Q: The target is an alpha/beta family hydrolase from Janibacter hoylei: MGAARGLGCRAGSRWRWGAAGVLALSFPLIPPGKGEEASRIHELVPPVEAGLPVQVVQGARDAFGSPAKVLSRLRRELGDRADEVLAEQVRVDEAPGTHSFTDGDAVAAAVVDFWAPGP

The starting binder is a nanobody, numbered sequentially along its chain: QVKLEESGGGSVQTGGSLRLTCAASGRTFRLYDMGWFRQAPGKEREFVSGIRRSGGTIGYADSVKGRFTISRDNAKNTVDLQMNSLKPEDTAIYYCAATLINIISGPDELFEYWGQGTQVTVSS

Predicted complex (target, then binder):
Amino acid sequence: MGAARGLGCRAGSRWRWGAAGVLALSFPLIPPGKGEEASRIHELVPPVEAGLPVQVVQGARDAFGSPAKVLSRLRRELGDRADEVLAEQVRVDEAPGTHSFTDGDAVAAAVVDFWAPGP
Amino acid sequence: QVKLEESGGGSVQTGGSLRLTCAASGRTFRLYDMGWFRQAPGKEREFVSGIRRSGGTIGYADSVKGRFTISRDNAKNTVDLQMNSLKPEDTAIYYCAATLINIISGPDELFEYWGQGTQVTVSS
């Protein structure tokens, strides 16, 4: 899995749909057995350029792409502004596991931490 | 981008203390999680301790818990490792490291930028 998603939010006693962002769980950066030409990093660029929040949660040993590999490809796309974007708008999280997470509670906590309203 | 420079290494007798400092350059230091690693002669580099950009601890290696304390000062762009009750097995080159990856499980292999290292030697 690893698809980009929009998010809805609830306000008061009814649902409200607004601008959202991208949550990618186990983003399939480069399929196993393929090279850089098969990289899908470009799919994350439009939401970043639109100013949307983006969270990528990758298993430490994910054969499609480690957290470090996803980060390095995002840096390549973002150039000189990468540090600020990758600290504020976009977050790459490392989680235990491969393409399948081994600690779902830890992943859920990381998602809540990123998407929860600030203080 | 950050550049990292370690200082505070040296020689000390068993039971002594040292304080290592990692000075970071660049405007983006506060955005990074930071760590200390060490490598003894003939051994693989190992995680010692880490600290999140928020100031929370990533953790300590079991071999140093209770003796070492990591801290950071975003105003000075520094990360310190206070090392107390030093033992000969703490002898190593100590490296400062930085990453933008938010680490959930374990810190190994996730750090992007590394200092040159500072030698710590603990004599009996």

A: Every structure and outcome here is a computed prediction, with no lab measurement behind it.

Q: The first round pairs N102R and I104R in the binder's CDR3. Is that favourable or unfavourable for binding?

A: Strongly unfavourable, as predicted, with no reliable pose. In the parent, the best design so far, both residues hydrogen-bond through their backbones to the target strand carrying V92 and E94. I104 also rests against target A95 and A110, a nonpolar patch that may not suit arginine, though neither swap is tested alone.

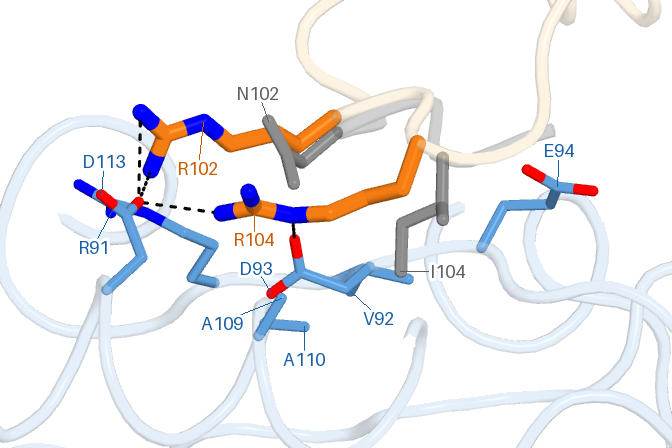
N102R and I104R near target R91 to E94, with old side chains gray, new ones orange and target residues blue. Here and below, any dashes link polar atoms that lie close in one sampled model; the discussion ignores those that don't recur across predictions.

Q: Is a variant with L100E and L110F in CDR3 expected to bind worse?

A: Yes, worse. Binder L100 lies against target D83 and L86, whereas E100 meets L71 and forms a salt bridge with R75. F110 only grazes target E94, where leucine made firm contact. The pose shifts and binder Y32 loses its hydrogen bonds, so the new salt bridge seems to be poor compensation.

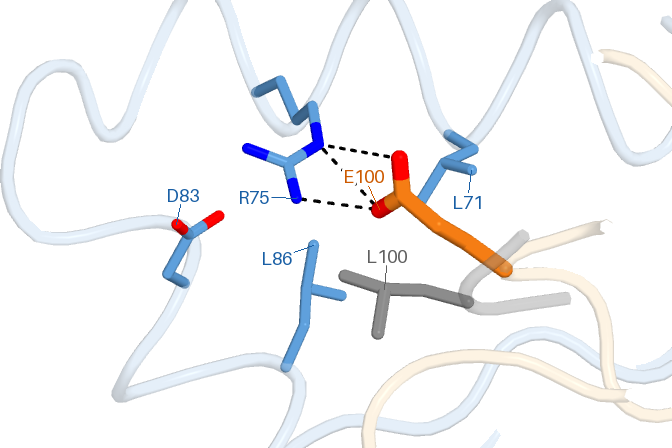
L100E with target L71, R75, D83 and L86.

Q: Is Y32K, in CDR1, harmful or helpful?

A: Very harmful, apparently: the model cannot place the binder with confidence. The tyrosine hydrogen-bonds to target R75 and D83. Lysine could pair with the aspartate, but it lacks the ring and may be repelled by the arginine.

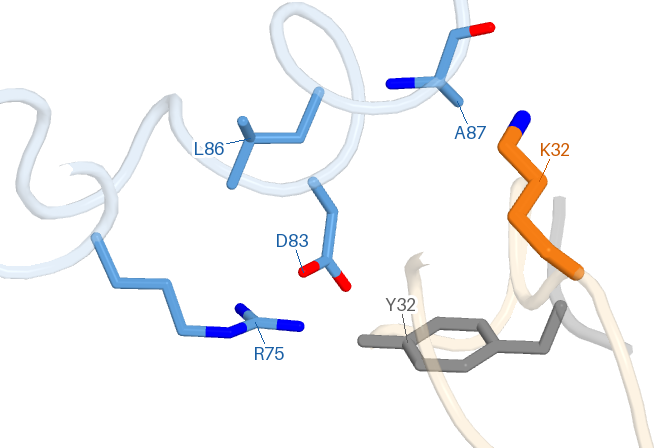
Y32K laid onto the parent's pose, with target R75, D83, L86 and A87.

Q: How do I104V and Y113D, both in CDR3, affect binding?

A: Unfavourably, by prediction. V104 keeps the backbone bonds to target E94 but trades A95 and A110 for A106. Binder Y113 leans on target R75, while D113 finds no lasting partner despite its complementary charge. Lost packing at either site could be responsible.

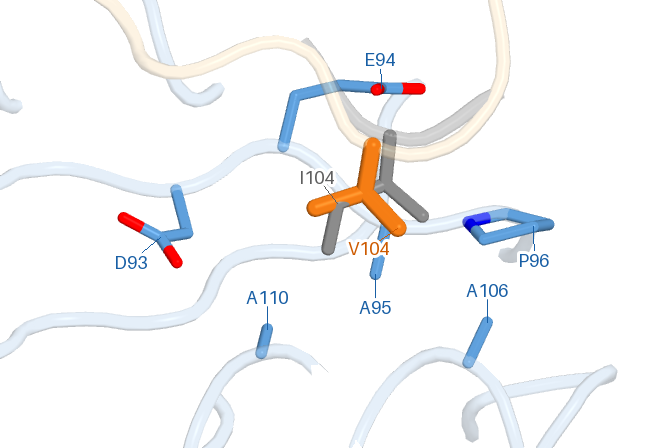
I104V with target E94, A95, A106 and A110.

Q: Does E112S, in CDR3, weaken predicted binding?

A: Yes, greatly, and no dependable pose remains. Binder E112 lies against target L71 and makes a salt bridge with R75. Serine has neither the reach nor the charge, which suggests that this pairing anchors the loop.

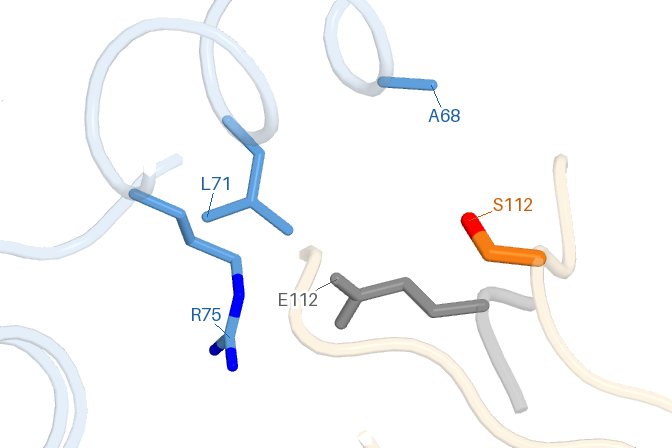
E112S with target A68, L71 and R75.

Q: Does P107D, in CDR3, hurt or help?

A: It helps, in the model, and becomes the parent. Neither residue has a steady contact with the target, so the cause is unclear. Elsewhere, binder I101, I104 and L110 gain contact with target V92, P96 and P67 respectively, while binder T28 lets go of target D83. Removing the rigid proline may let the loop settle differently.

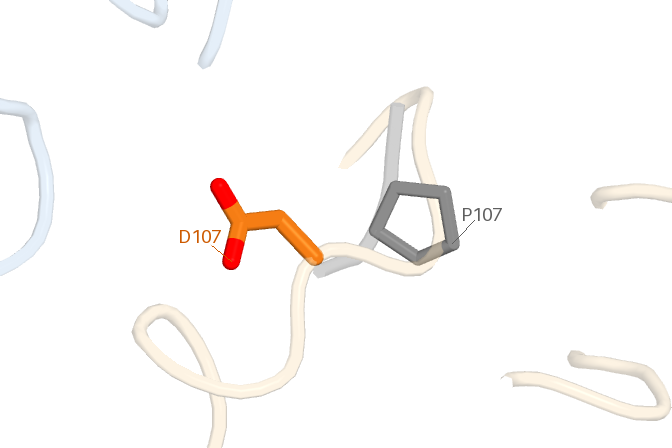
P107D with the old binder laid onto the new pose and no target residue close enough to draw.

Q: Is T99Q, in CDR3, favourable or unfavourable?

A: Very unfavourable, by prediction, with the pose left uncertain. Binder T99 only brushes target L71, so its contacts explain little. A longer side chain might disturb the base of the loop.

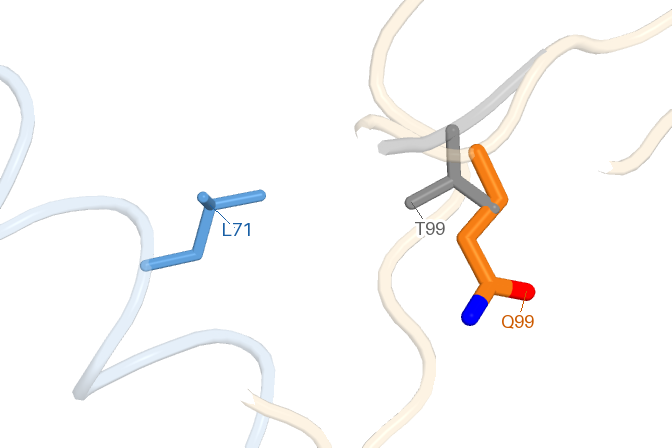
T99Q laid onto the parent's pose, with target L71.

Q: Should I103P with L110I, both in CDR3, bind worse?

A: Yes, worse in the prediction. Binder position 103 hardly reaches target E94 either way, and position 110 moves from target P67 to E94. Binder I104 and S105 each lose a backbone hydrogen bond to E94, perhaps because proline constrains the loop, though L110I could also contribute.

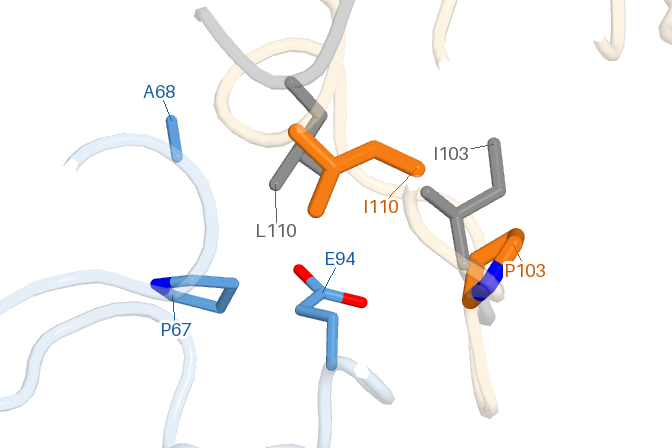
I103P and L110I with target P67, A68 and E94.

Q: Are T28Y in CDR1 and L100M in CDR3 harmful or helpful?

A: Helpful, the model suggests, and both are carried forward. Binder T28 has no stable contact in the parent, but tyrosine reaches D83 and A87 on a target helix. M100 keeps leucine's contact with target L86, and binder Y113 regains target R75. The added aromatic surface is a plausible gain, but the credit belongs to the pair.

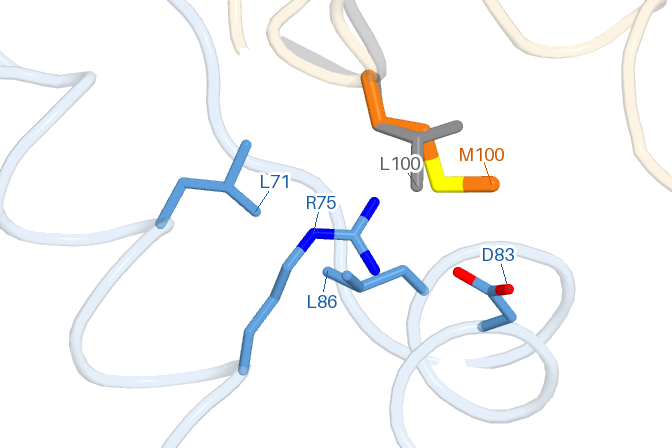
L100M with target L71, R75, D83 and L86.

Q: Which way does I101L, in CDR3, move binding?

A: Neither way; the prediction looks neutral, and the parent stays. Both side chains nestle against target P67, A68 and L71, and leucine also touches V92. This hydrophobic patch seems to accept either shape.

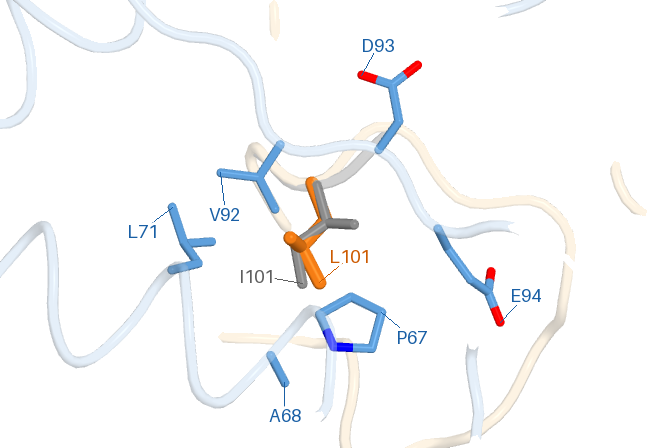
I101L with target P67, A68, L71 and V92.

Q: Is the variant with Y28R in CDR1 and S105P in CDR3 predicted to bind worse?

A: Yes, far worse, with no trustworthy pose. Arginine replaces the ring lying on target D83 and A87, although the acidic surroundings might seem to suit it. Proline removes the hydroxyl and backbone NH of binder S105, which hydrogen-bonds to target E94. Either change could explain the result.

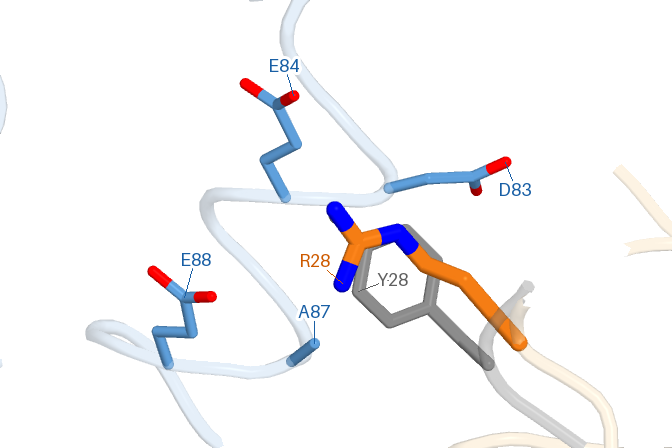
Y28R with target D83, E84, A87 and E88.

Q: Do T99I and Y113S, in CDR3, harm or help?

A: They appear very harmful, and the model settles on no pose. Serine gives up the ring that binder Y113 sets against target R75, and isoleucine adds bulk where binder T99 just skims target L71. Both positions flank the loop and may help support it.

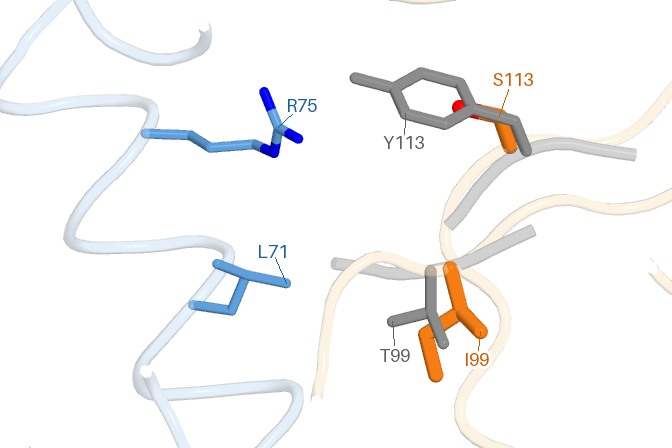
T99I and Y113S with target L71 and R75.

Q: Are E109W and E112W, in CDR3, favourable or unfavourable?

A: Predicted to be highly unfavourable, with the binder's placement in doubt. Binder E109 has only glancing contact with target A68, but E112 supplies the salt bridge to target R75. Tryptophan cannot replace that charge, and the large rings may also crowd the helix.

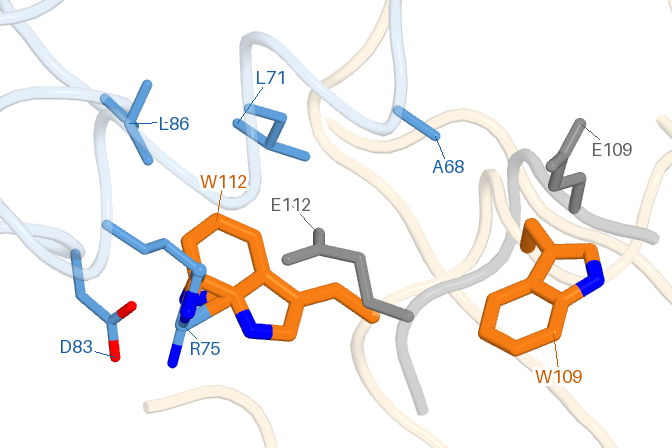
E109W and E112W with target A68, L71 and R75.

Q: Will I104A with E112Q, in CDR3, bind worse?

A: Yes, much worse in the model. A104 keeps its backbone bond to target E94 but no longer reaches A95 or P96. Q112 still touches target L71 but loses the salt bridge to R75, and a new hydrogen bond from binder Y113 to R75 does not rescue it. Lost packing and lost charge probably both matter.

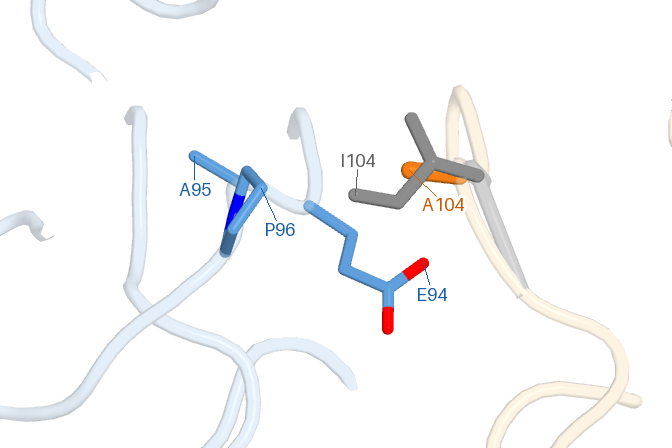
I104A with target E94, A95 and P96.

Q: Are Y28F in CDR1 and S105N in CDR3 harmful or helpful?

A: Harmful, going by the prediction. F28 keeps target D83 and A87 and adds E84, while N105 retains serine's hydrogen bonds to target E94. Binder R27 even gains a salt bridge with target E84. The contacts do not account for the decline.

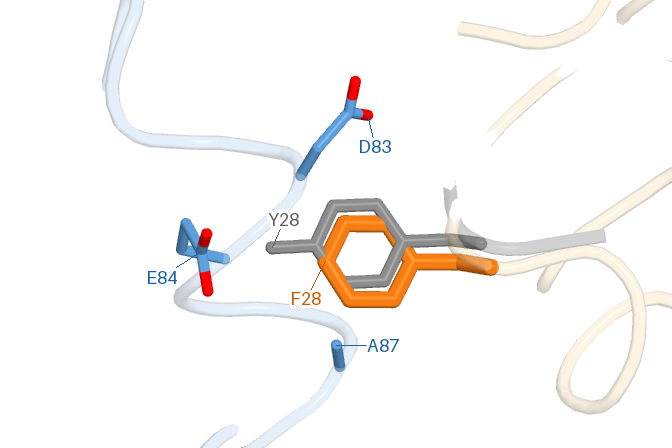
Y28F with target D83, E84 and A87.

Q: What is the verdict on Y28H in CDR1 with L110R in CDR3?

A: Strongly unfavourable, as computed. H28 hydrogen-bonds to target E84 and keeps A87 but leaves D83. R110 loses leucine's snug fit against target P67 and E94, and binder S105 no longer bonds to E94. An opposite charge near that glutamate may be a poor substitute for nonpolar packing, although H28 could share the blame.

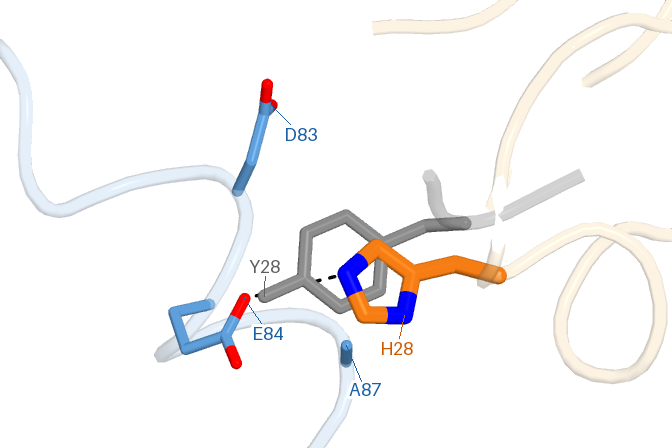
Y28H with target D83, E84 and A87.

Q: Is binding expected to fall with E109G and E112Y in CDR3?

A: Yes, sharply, and no convincing pose emerges. Glycine may loosen the loop beside target A68, and tyrosine cannot form binder E112's salt bridge to target R75. That loss fits the other replacements at 112.

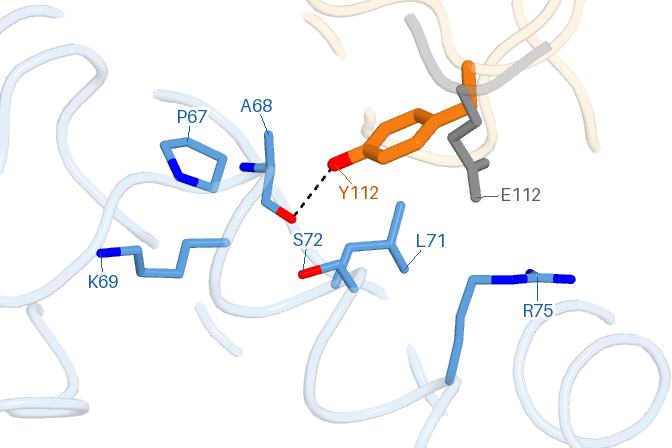
E112Y with target A68, L71 and R75.

Q: Do L31S in CDR1 and N102R in CDR3 hurt or help?

A: They help, according to the prediction, and the pair is kept. S31 still touches target A87. R102 preserves asparagine's backbone bonds to target V92 and E94 and reaches a salt bridge with target D113, despite the like charge of target R91 nearby. That bridge may drive the gain, though L31S is not tested separately. The result also points to I104R as the likelier problem in the first round, albeit on a different parent.

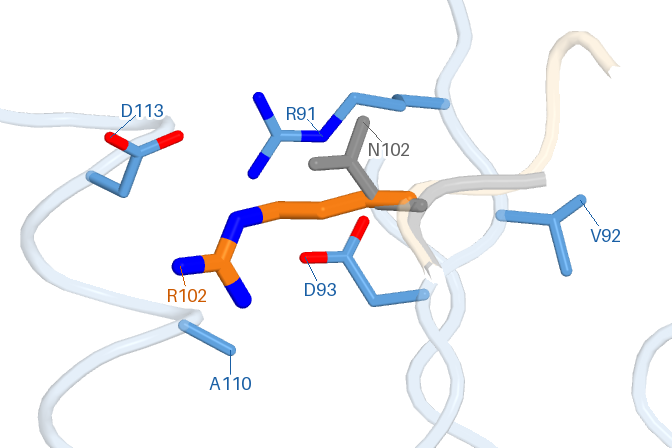
N102R with target R91, V92, D93 and D113.

Q: Which design is best overall?

A: The one carrying T28Y, L31S, L100M, N102R and P107D. It is predicted to bind far better than the start, with a confidently modelled interface: QVKLEESGGGSVQTGGSLRLTCAASGRYFRSYDMGWFRQAPGKEREFVSGIRRSGGTIGYADSVKGRFTISRDNAKNTVDLQMNSLKPEDTAIYYCAATMIRIISGDDELFEYWGQGTQVTVSS

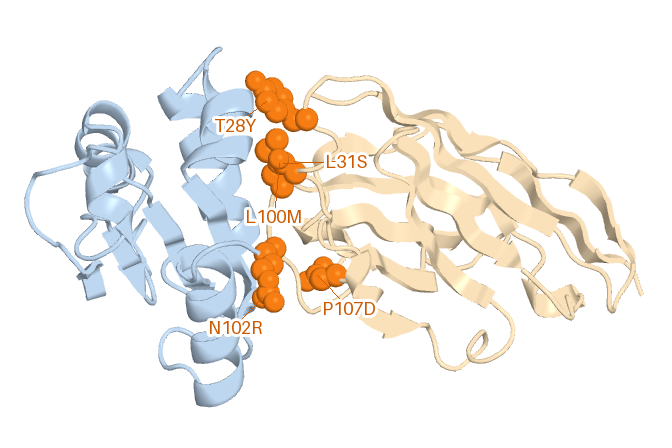
The final complex, with the target pale blue, the binder pale orange and side chains that differ from the start as orange spheres.

Q: What does this target want from a binder?

A: The predictions favour a CDR3 that pairs its backbone with the target strand at V92 and E94, through binder positions 102, 104 and 105. Along that stretch they favour arginine at 102 reaching target D113, isoleucine at 104 covering target A95 and P96, and serine at 105 bonding to target E94.

On the target's helices, the clearest preference is for glutamate at binder 112 opposite target R75, since every variant replacing it fares far worse. The patch around target P67, A68 and L71 suits isoleucine or leucine at binder 101, with leucine at 110 alongside. The surface from target D83 to A87 suits tyrosine at binder 28 and methionine at 100. Aspartate at binder 107 is preferred over proline, apparently indirectly.

The predictions discourage shrinking or charging binder 104, putting proline at 103 or 105, and replacing binder Y32, T99 or Y113, though much of that evidence comes from paired swaps. They also warn against trading a well-packed side chain for a charged one merely because the target offers an opposite charge nearby.